The target is an activator of HSP90 ATPase from Actinomycetes, or possibly one domain of that protein. The site in question spans several β-strands and their adjoining loops, where nonpolar side chains lie among charged ones. The binder is a nanobody (VHH).

Target sequence: MEISEETLVPADPDRTWRLVTDPQYVQQWYAFGGADIELVPGGAMLLRWDEHGAFPARVEAVDPGHRFAFRWLPEPGDLVEITLSAEDAGTLVRITESGALDDAATSAMAWRNSLSLLSELAQAQQR

Starting nanobody: QLQLVESGGGLVQAGGSLRLSCTASGSSYFMGWFRQGPGKEREFVAVIRVSDGRTYYVDSVKGRFTISRDNAKNTLYLQMNSLKSEDTAVYYCAAFVTEDGRLTDYWGKGTRVTVSS

This is the structural model for those sequences.
Amino acid sequence: MEISEETLVPADPDRTWRLVTDPQYVQQWYAFGGADIELVPGGAMLLRWDEHGAFPARVEAVDPGHRFAFRWLPEPGDLVEITLSAEDAGTLVRITESGALDDAATSAMAWRNSLSLLSELAQAQQR
Amino acid sequence: QLQLVESGGGLVQAGGSLRLSCTASGSSYFMGWFRQGPGKEREFVAVIRVSDGRTYYVDSVKGRFTISRDNAKNTLYLQMNSLKSEDTAVYYCAAFVTEDGRLTDYWGKGTRVTVSS
């Protein structure tokens, strides 16, 4: 099963890349309890939400400025891929999640909400 | 391959305490405890980052549970105080280990904790 959500982020790809991968920013649009990210293929991740806990993942791909992918643990876990594409007005960010997706509609809505916060974060960081 | 051996589960009255242990054969990046209650999915309880001892807990156990590790014995502990009926679950030890540049997860078979009201 696969879901996909996207939004236009009003920042260039290099700045958008930092917002998507740097733990200090990731905690503002996604992992609100904080994040640990070893940003290399095979690297360790620990994403946190205060009311839900801490969730380990493994980095699967890092193509700076273009693609960041990770897999939830334990295996088999859902694969999350985040891709960035340069556009005239900013960066198109697409997030896909593939796997069991027990509730795809809820997961898709959660990604839409997170992407909205990412776009808002990019506007606030322009200065 | 890393092996995890859990112990310390049992039956306890609400308000009581238990201490879970997990012995691991090898070094880990993270170690932690997860649990699966009746009719529920496995959920996070607590994790410790091995390099600096930093700990993280699910909100429902903060102030009641303490995760710790004895580096010399390669043993992970979960001290569970002020137990509640909702803590009833099978508790799993987990280790997250970098092997050949790739984080790999290992799991114990679990130890059952039953909290009677």
């Amino acid at each position: 099963m696969e879901i996909s959500e996207e939004t236009l982020v009003p920042a260039d790809p290099d700045r958008t890349w930092r917002l998507v991968t740097d733990p200090q920013y990731v905690q503002q649009w996604y992992a609100f309890g904080g994040a640990d990210i070893e940003l290399v293929p095979g690297g360790a991740m620990l994403l946190r939400w205060d009311e839900h806990g801490a969730f380990p993942a493994r980095v699967e791909a890092v193509d700076p400025g273009h693609r960041f992918a990770f897999r939830w643990l334990p295996e088999p876990g859902d694969l999350v891929e985040i891709t960035l594409s340069a556009e005239d007005a900013g960066t198109l960010v697409r997030i896909t999640e593939s796997g069991a997706l027990d509730d795809a509609a809820t997961s898709a809505m959660a990604w839409r909400n997170s992407l909205s916060l990412l776009s808002e974060l990019a506007q606030a960081q322009q200065r | 391959q890393l092996q995890l051996v859990e112990s310390g589960g049992g039956l306890v009255q609400a308000g009581g305490s238990l201490r879970l242990s997990c012995t691991a054969s090898g070094s880990s990046y993270f170690m932690g405890w997860f649990r699966q209650g009746p009719g529920k999915e496995r959920e996070f309880v607590a994790v410790i980052r091995v390099s600096d001892g930093r700990t993280y807990y699910v909100d429902s156990v903060k102030g009641r549970f303490t995760i710790s590790r004895d580096n010399a014995k390669n043993t992970l502990y979960l001290q569970m105080n002020s137990l509640k009926s909702e803590d009833t679950a099978v508790y799993y030890c987990a280790a997250f280990v970098t092997e050949d540049g790739r984080l790999t997860d290992y799991w114990g078979k679990g130890t059952r904790v039953t909290v009677s009201s």

All structures and outcomes here come from prediction rather than measurement, and real binding may differ. Residues are numbered sequentially along each chain, not by an antibody scheme. Each variant is made from, and compared with, the best design so far, called the incumbent.

We begin with G101A, which is predicted to be harmless but brings no gain. The binder's Gly101 only grazes target Pro41 and Gly42, and alanine does the same. The added methyl group apparently finds nothing to fill, so the starting design remains the incumbent.

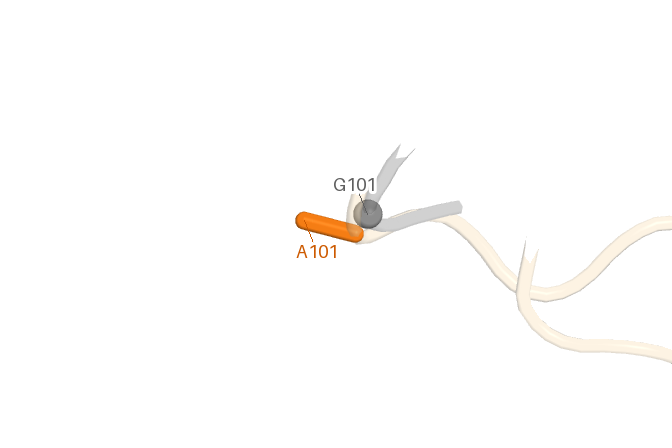
G101A is shown with the old residue in gray and the new in orange; target residues, blue in these close-ups, are too distant to appear here. Each close-up shows one of several predicted models, with close polar atoms joined by dashes; only those that persist from model to model count as bonds in the text.

With Y56Q, the modelled interface deteriorates sharply. The binder's Tyr56 rests against target Leu46 and Arg48, whereas the glutamine variant cannot be placed on the target with confidence. An aromatic ring offers a broad face to both leucine and arginine, which a narrow, polar glutamine probably cannot match. Tyrosine stays.

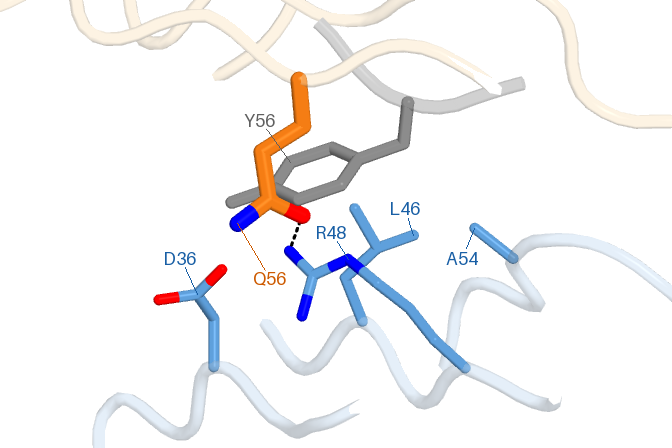
Y56Q is shown with target Asp36, Leu46, Arg48 and Ala54.

D105M is computed to be strongly unfavorable and is dropped. The binder's Asp105 lies against the target loop at Leu73 and Pro74. Methionine might seem suited to such nonpolar neighbors, yet no reliable arrangement of the complex emerges. Its greater length or the missing carboxylate could be responsible.

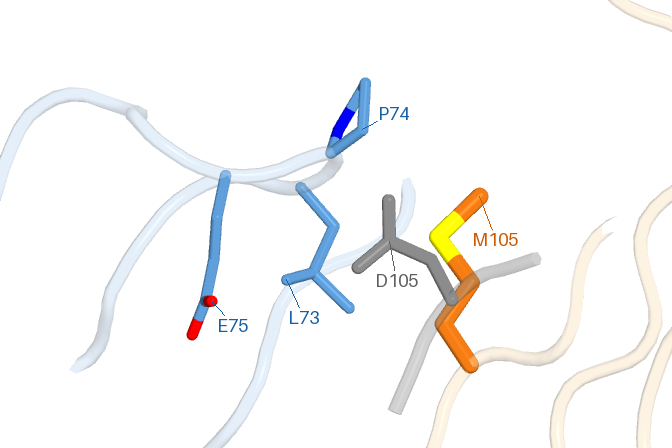
D105M appears beside target Leu73, Pro74 and Glu75.

R102G leaves the modelled interface about as good as before. The binder's Arg102 forms a salt bridge with target Glu60, but also lies against the like-charged Arg58. Glycine merely brushes target Gly42 and Arg58, and binder Phe34 loses its contact with target Pro56. Removing an attraction and a repulsion together may roughly cancel out. The incumbent keeps its arginine.

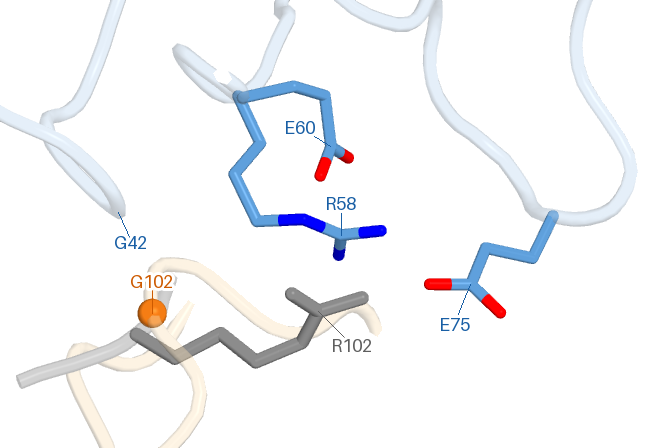
R102G is drawn with target Gly42, Arg58, Glu60 and Glu75.

With R49K, the modelled interface improves. Lysine preserves the salt bridge that the binder's arginine makes with target Asp36, and also settles against that residue. Elsewhere, binder Phe30 gains contact with target Ala44 and Met45, while binder Phe34 leaves target Pro56. The shorter cation may let the nanobody sit more snugly on the strands. This variant becomes the incumbent.

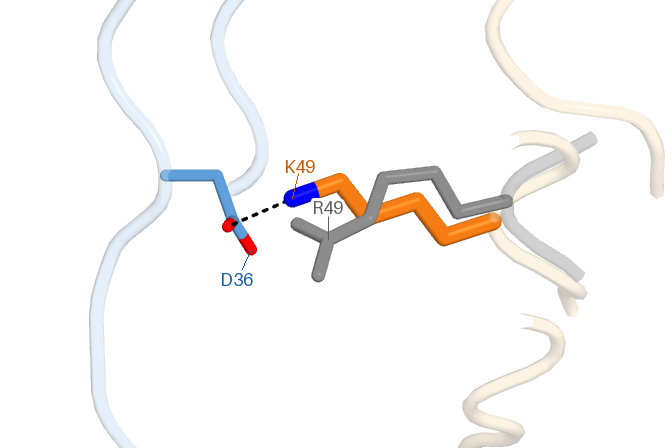
R49K is shown next to target Asp36.

Y56V is predicted to be harmful. In the incumbent, Tyr56 covers target Leu46, Arg48 and Ala54. Valine retains the latter two but misses Leu46, and binder Phe30 gives up its new contacts with target Ala44 and Met45. Nonpolar character alone seems insufficient without reach, and the replacement is discarded.

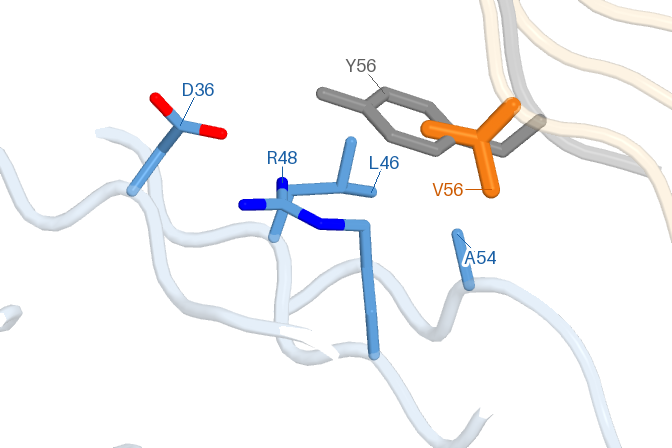
Y56V appears with target Asp36, Leu46, Arg48 and Ala54.

V97A is computed to be favorable and is carried forward. Neither valine nor alanine at this binder position, near the start of the third antigen-binding loop, makes lasting contact with the target. The contacts therefore do not explain the gain, although an effect on the loop's shape is conceivable.

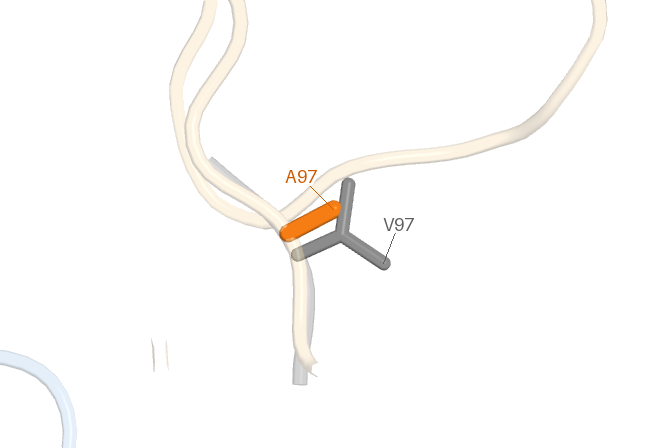
V97A is shown with no target residue near enough to draw.

The replacement R54S is predicted to be helpful. This position, in the binder's second antigen-binding loop, has no persistent target partner before or after, so again the contacts offer no explanation. The incumbent now carries R49K, V97A and R54S.

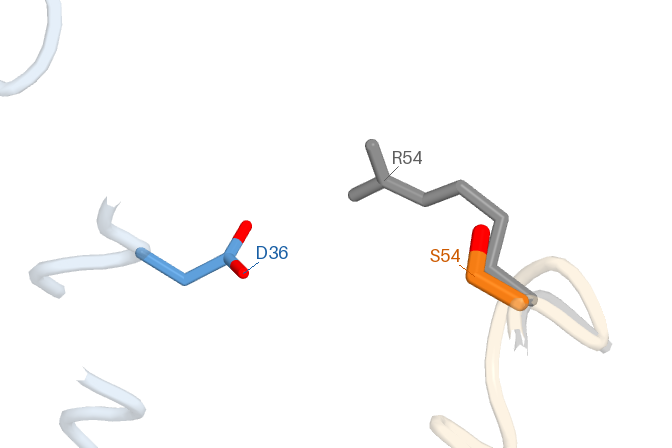
R54S is drawn with target Asp36.

Y56Q, made on this updated incumbent, is computed to be strongly unfavorable. Glutamine touches target Gly53 and Ala54 but abandons Leu46 and Arg48, both covered by tyrosine. A hydrogen bond that the incumbent's Asp105 makes to the backbone of target Glu75 also disappears, suggesting that the ring helps position other parts of the binder. Tyrosine is retained.

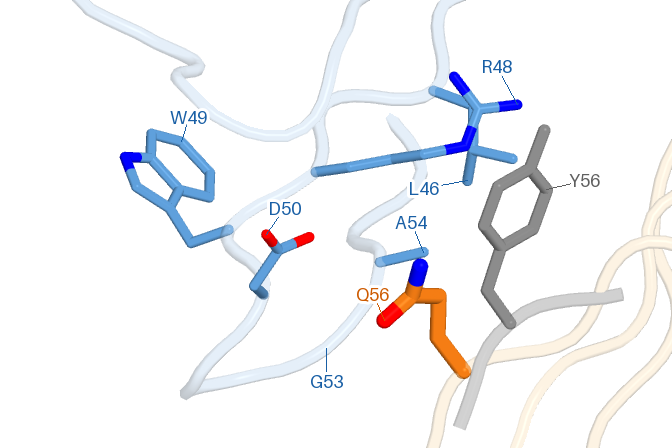
Y56Q is shown among target Leu46, Arg48, Trp49, Asp50, Gly53 and Ala54.

With D105N, the modelled interface deteriorates greatly. Like the binder's aspartate, asparagine lies against target Pro74 and hydrogen-bonds to the Glu75 backbone. It even removes the close approach of two negative charges at Glu75, which ought to help. These contacts cannot account for the loss. Aspartate stays.

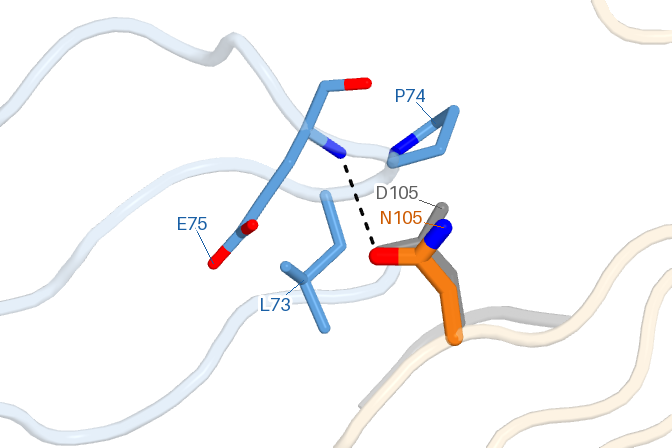
D105N appears with target Leu73, Pro74 and Glu75.

Y56D is predicted to be very harmful and is set aside. Aspartate keeps tyrosine's contacts with target Arg48 and Ala54 and adds a salt bridge to Arg48. However, it loses target Leu46, and the hydrogen bond from binder Asp105 to target Glu75 breaks. A charge pair on a protein surface competes with water, and here it apparently cannot repay the loss of the ring.

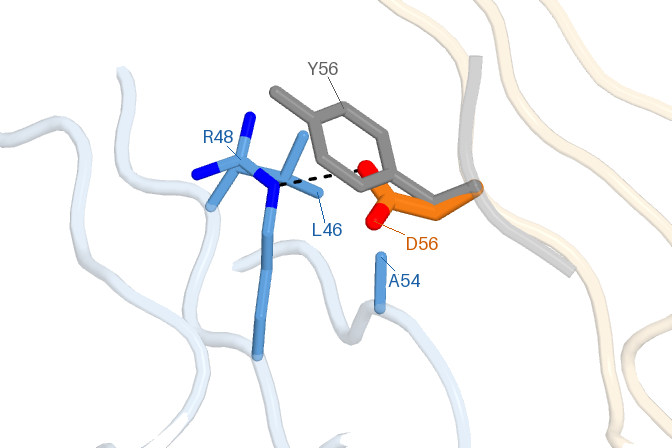
Y56D is drawn beside target Leu46, Arg48 and Ala54.

D105K is computed to be highly unfavorable. A positive charge might be expected to complement target Glu75, but where aspartate holds Pro74 and the Glu75 backbone, the lysine variant yields no trustworthy placement. Nonpolar, neutral polar and positive replacements all fare badly, which suggests a specific preference for the short carboxylate. The incumbent is unchanged.

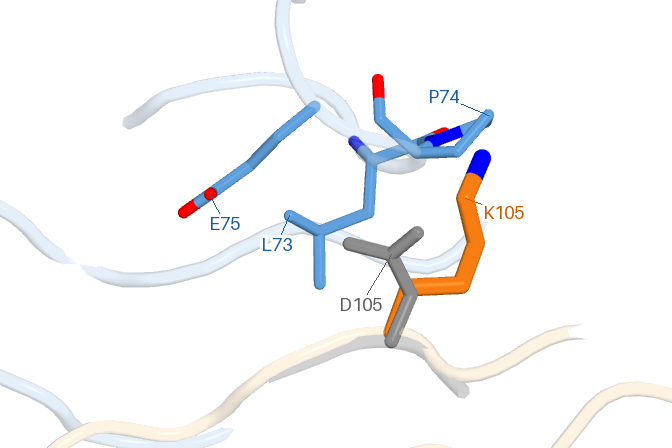
D105K is overlaid on the incumbent's pose, with target Leu73, Pro74 and Glu75.

With F96D, the modelled interface deteriorates severely. The binder's Phe96 nestles against target Pro56 and Leu73, and with aspartate the nanobody's position becomes uncertain. The likely cost is twofold: a large nonpolar surface is lost, and a charge is brought to residues that cannot compensate it. Phenylalanine remains.

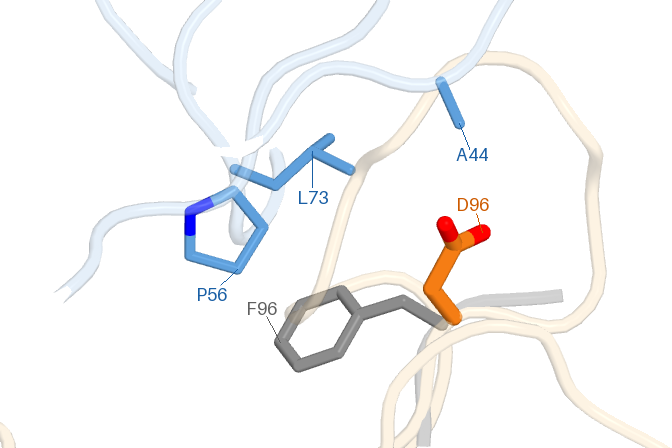
F96D is overlaid on the incumbent's pose, with target Ala44, Pro56 and Leu73.

Y56W is predicted to be harmless, though no better than the incumbent, which stands. Tryptophan covers target Leu46, Arg48 and Ala54 just as tyrosine does. A like-charge approach between binder Glu41 and target Asp102 disappears without evident benefit. Of the replacements tried here, only this one is aromatic and only this one reaches Leu46, supporting the idea that a broad ring is what matters.

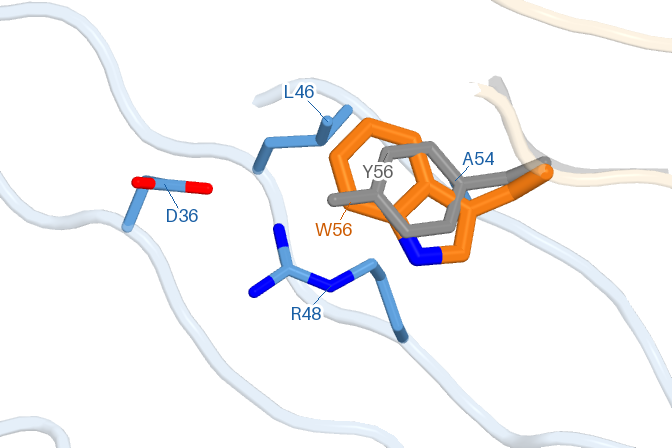
Y56W is shown with target Asp36, Leu46, Arg48 and Ala54.

F96I is computed to be strongly unfavorable and is not adopted. Isoleucine is nonpolar, like the phenylalanine lying on target Pro56 and Leu73, yet the variant has no dependable docking geometry. Charge alone therefore cannot explain this position's sensitivity, and the size or flatness of the ring probably matters too.

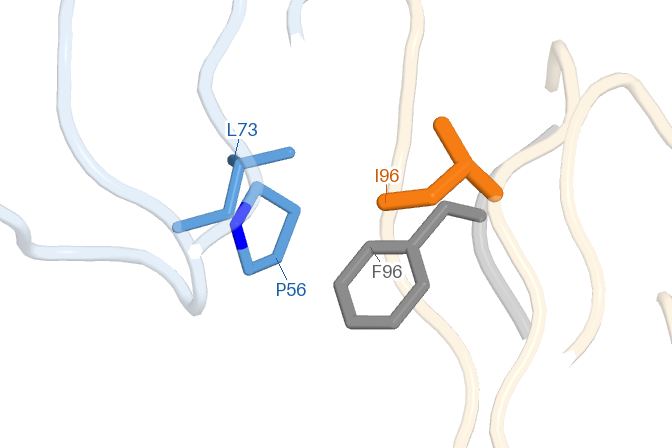
F96I appears beside target Pro56 and Leu73.

The best design overall combines R49K, V97A and R54S. Its modelled interface is much improved over the start, and is predicted with moderate confidence.

Final nanobody: QLQLVESGGGLVQAGGSLRLSCTASGSSYFMGWFRQGPGKEREFVAVIKVSDGSTYYVDSVKGRFTISRDNAKNTLYLQMNSLKSEDTAVYYCAAFATEDGRLTDYWGKGTRVTVSS

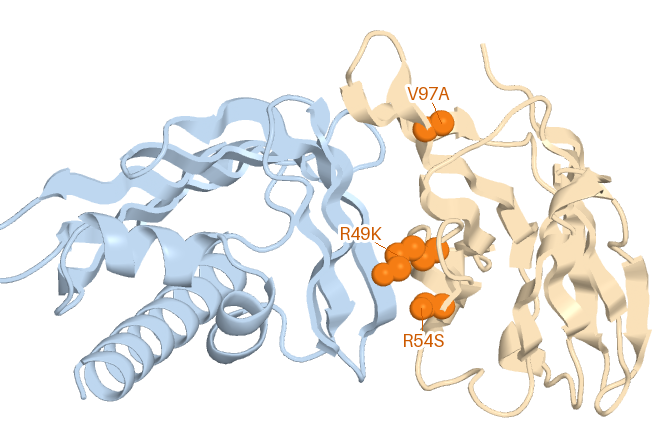
The final complex has the target in pale blue and the binder in pale orange, with side chains that differ from the start as orange spheres.

What, then, does this target want from a binder? The predictions favor two aromatic supports: tyrosine or tryptophan at binder position 56, across target Leu46, Arg48 and Ala54, and phenylalanine at 96, against target Pro56 and Leu73. They also favor aspartate at binder position 105, beside target Pro74 and Glu75, and lysine over arginine at 49, paired with target Asp36. Alanine at binder position 97 and serine at 54 are preferred for reasons the contacts do not reveal, while 101 and 102 tolerate the replacements tried.

Binder Phe30 and Leu103 supply further modelled packing, and Leu103 makes a backbone hydrogen bond with target Gly42, but neither position is tested by replacement. The predictions argue against trading either aromatic support for a smaller side chain, whether polar or nonpolar, and against replacing the binder's Asp105, even when a nearby target charge makes the exchange look attractive.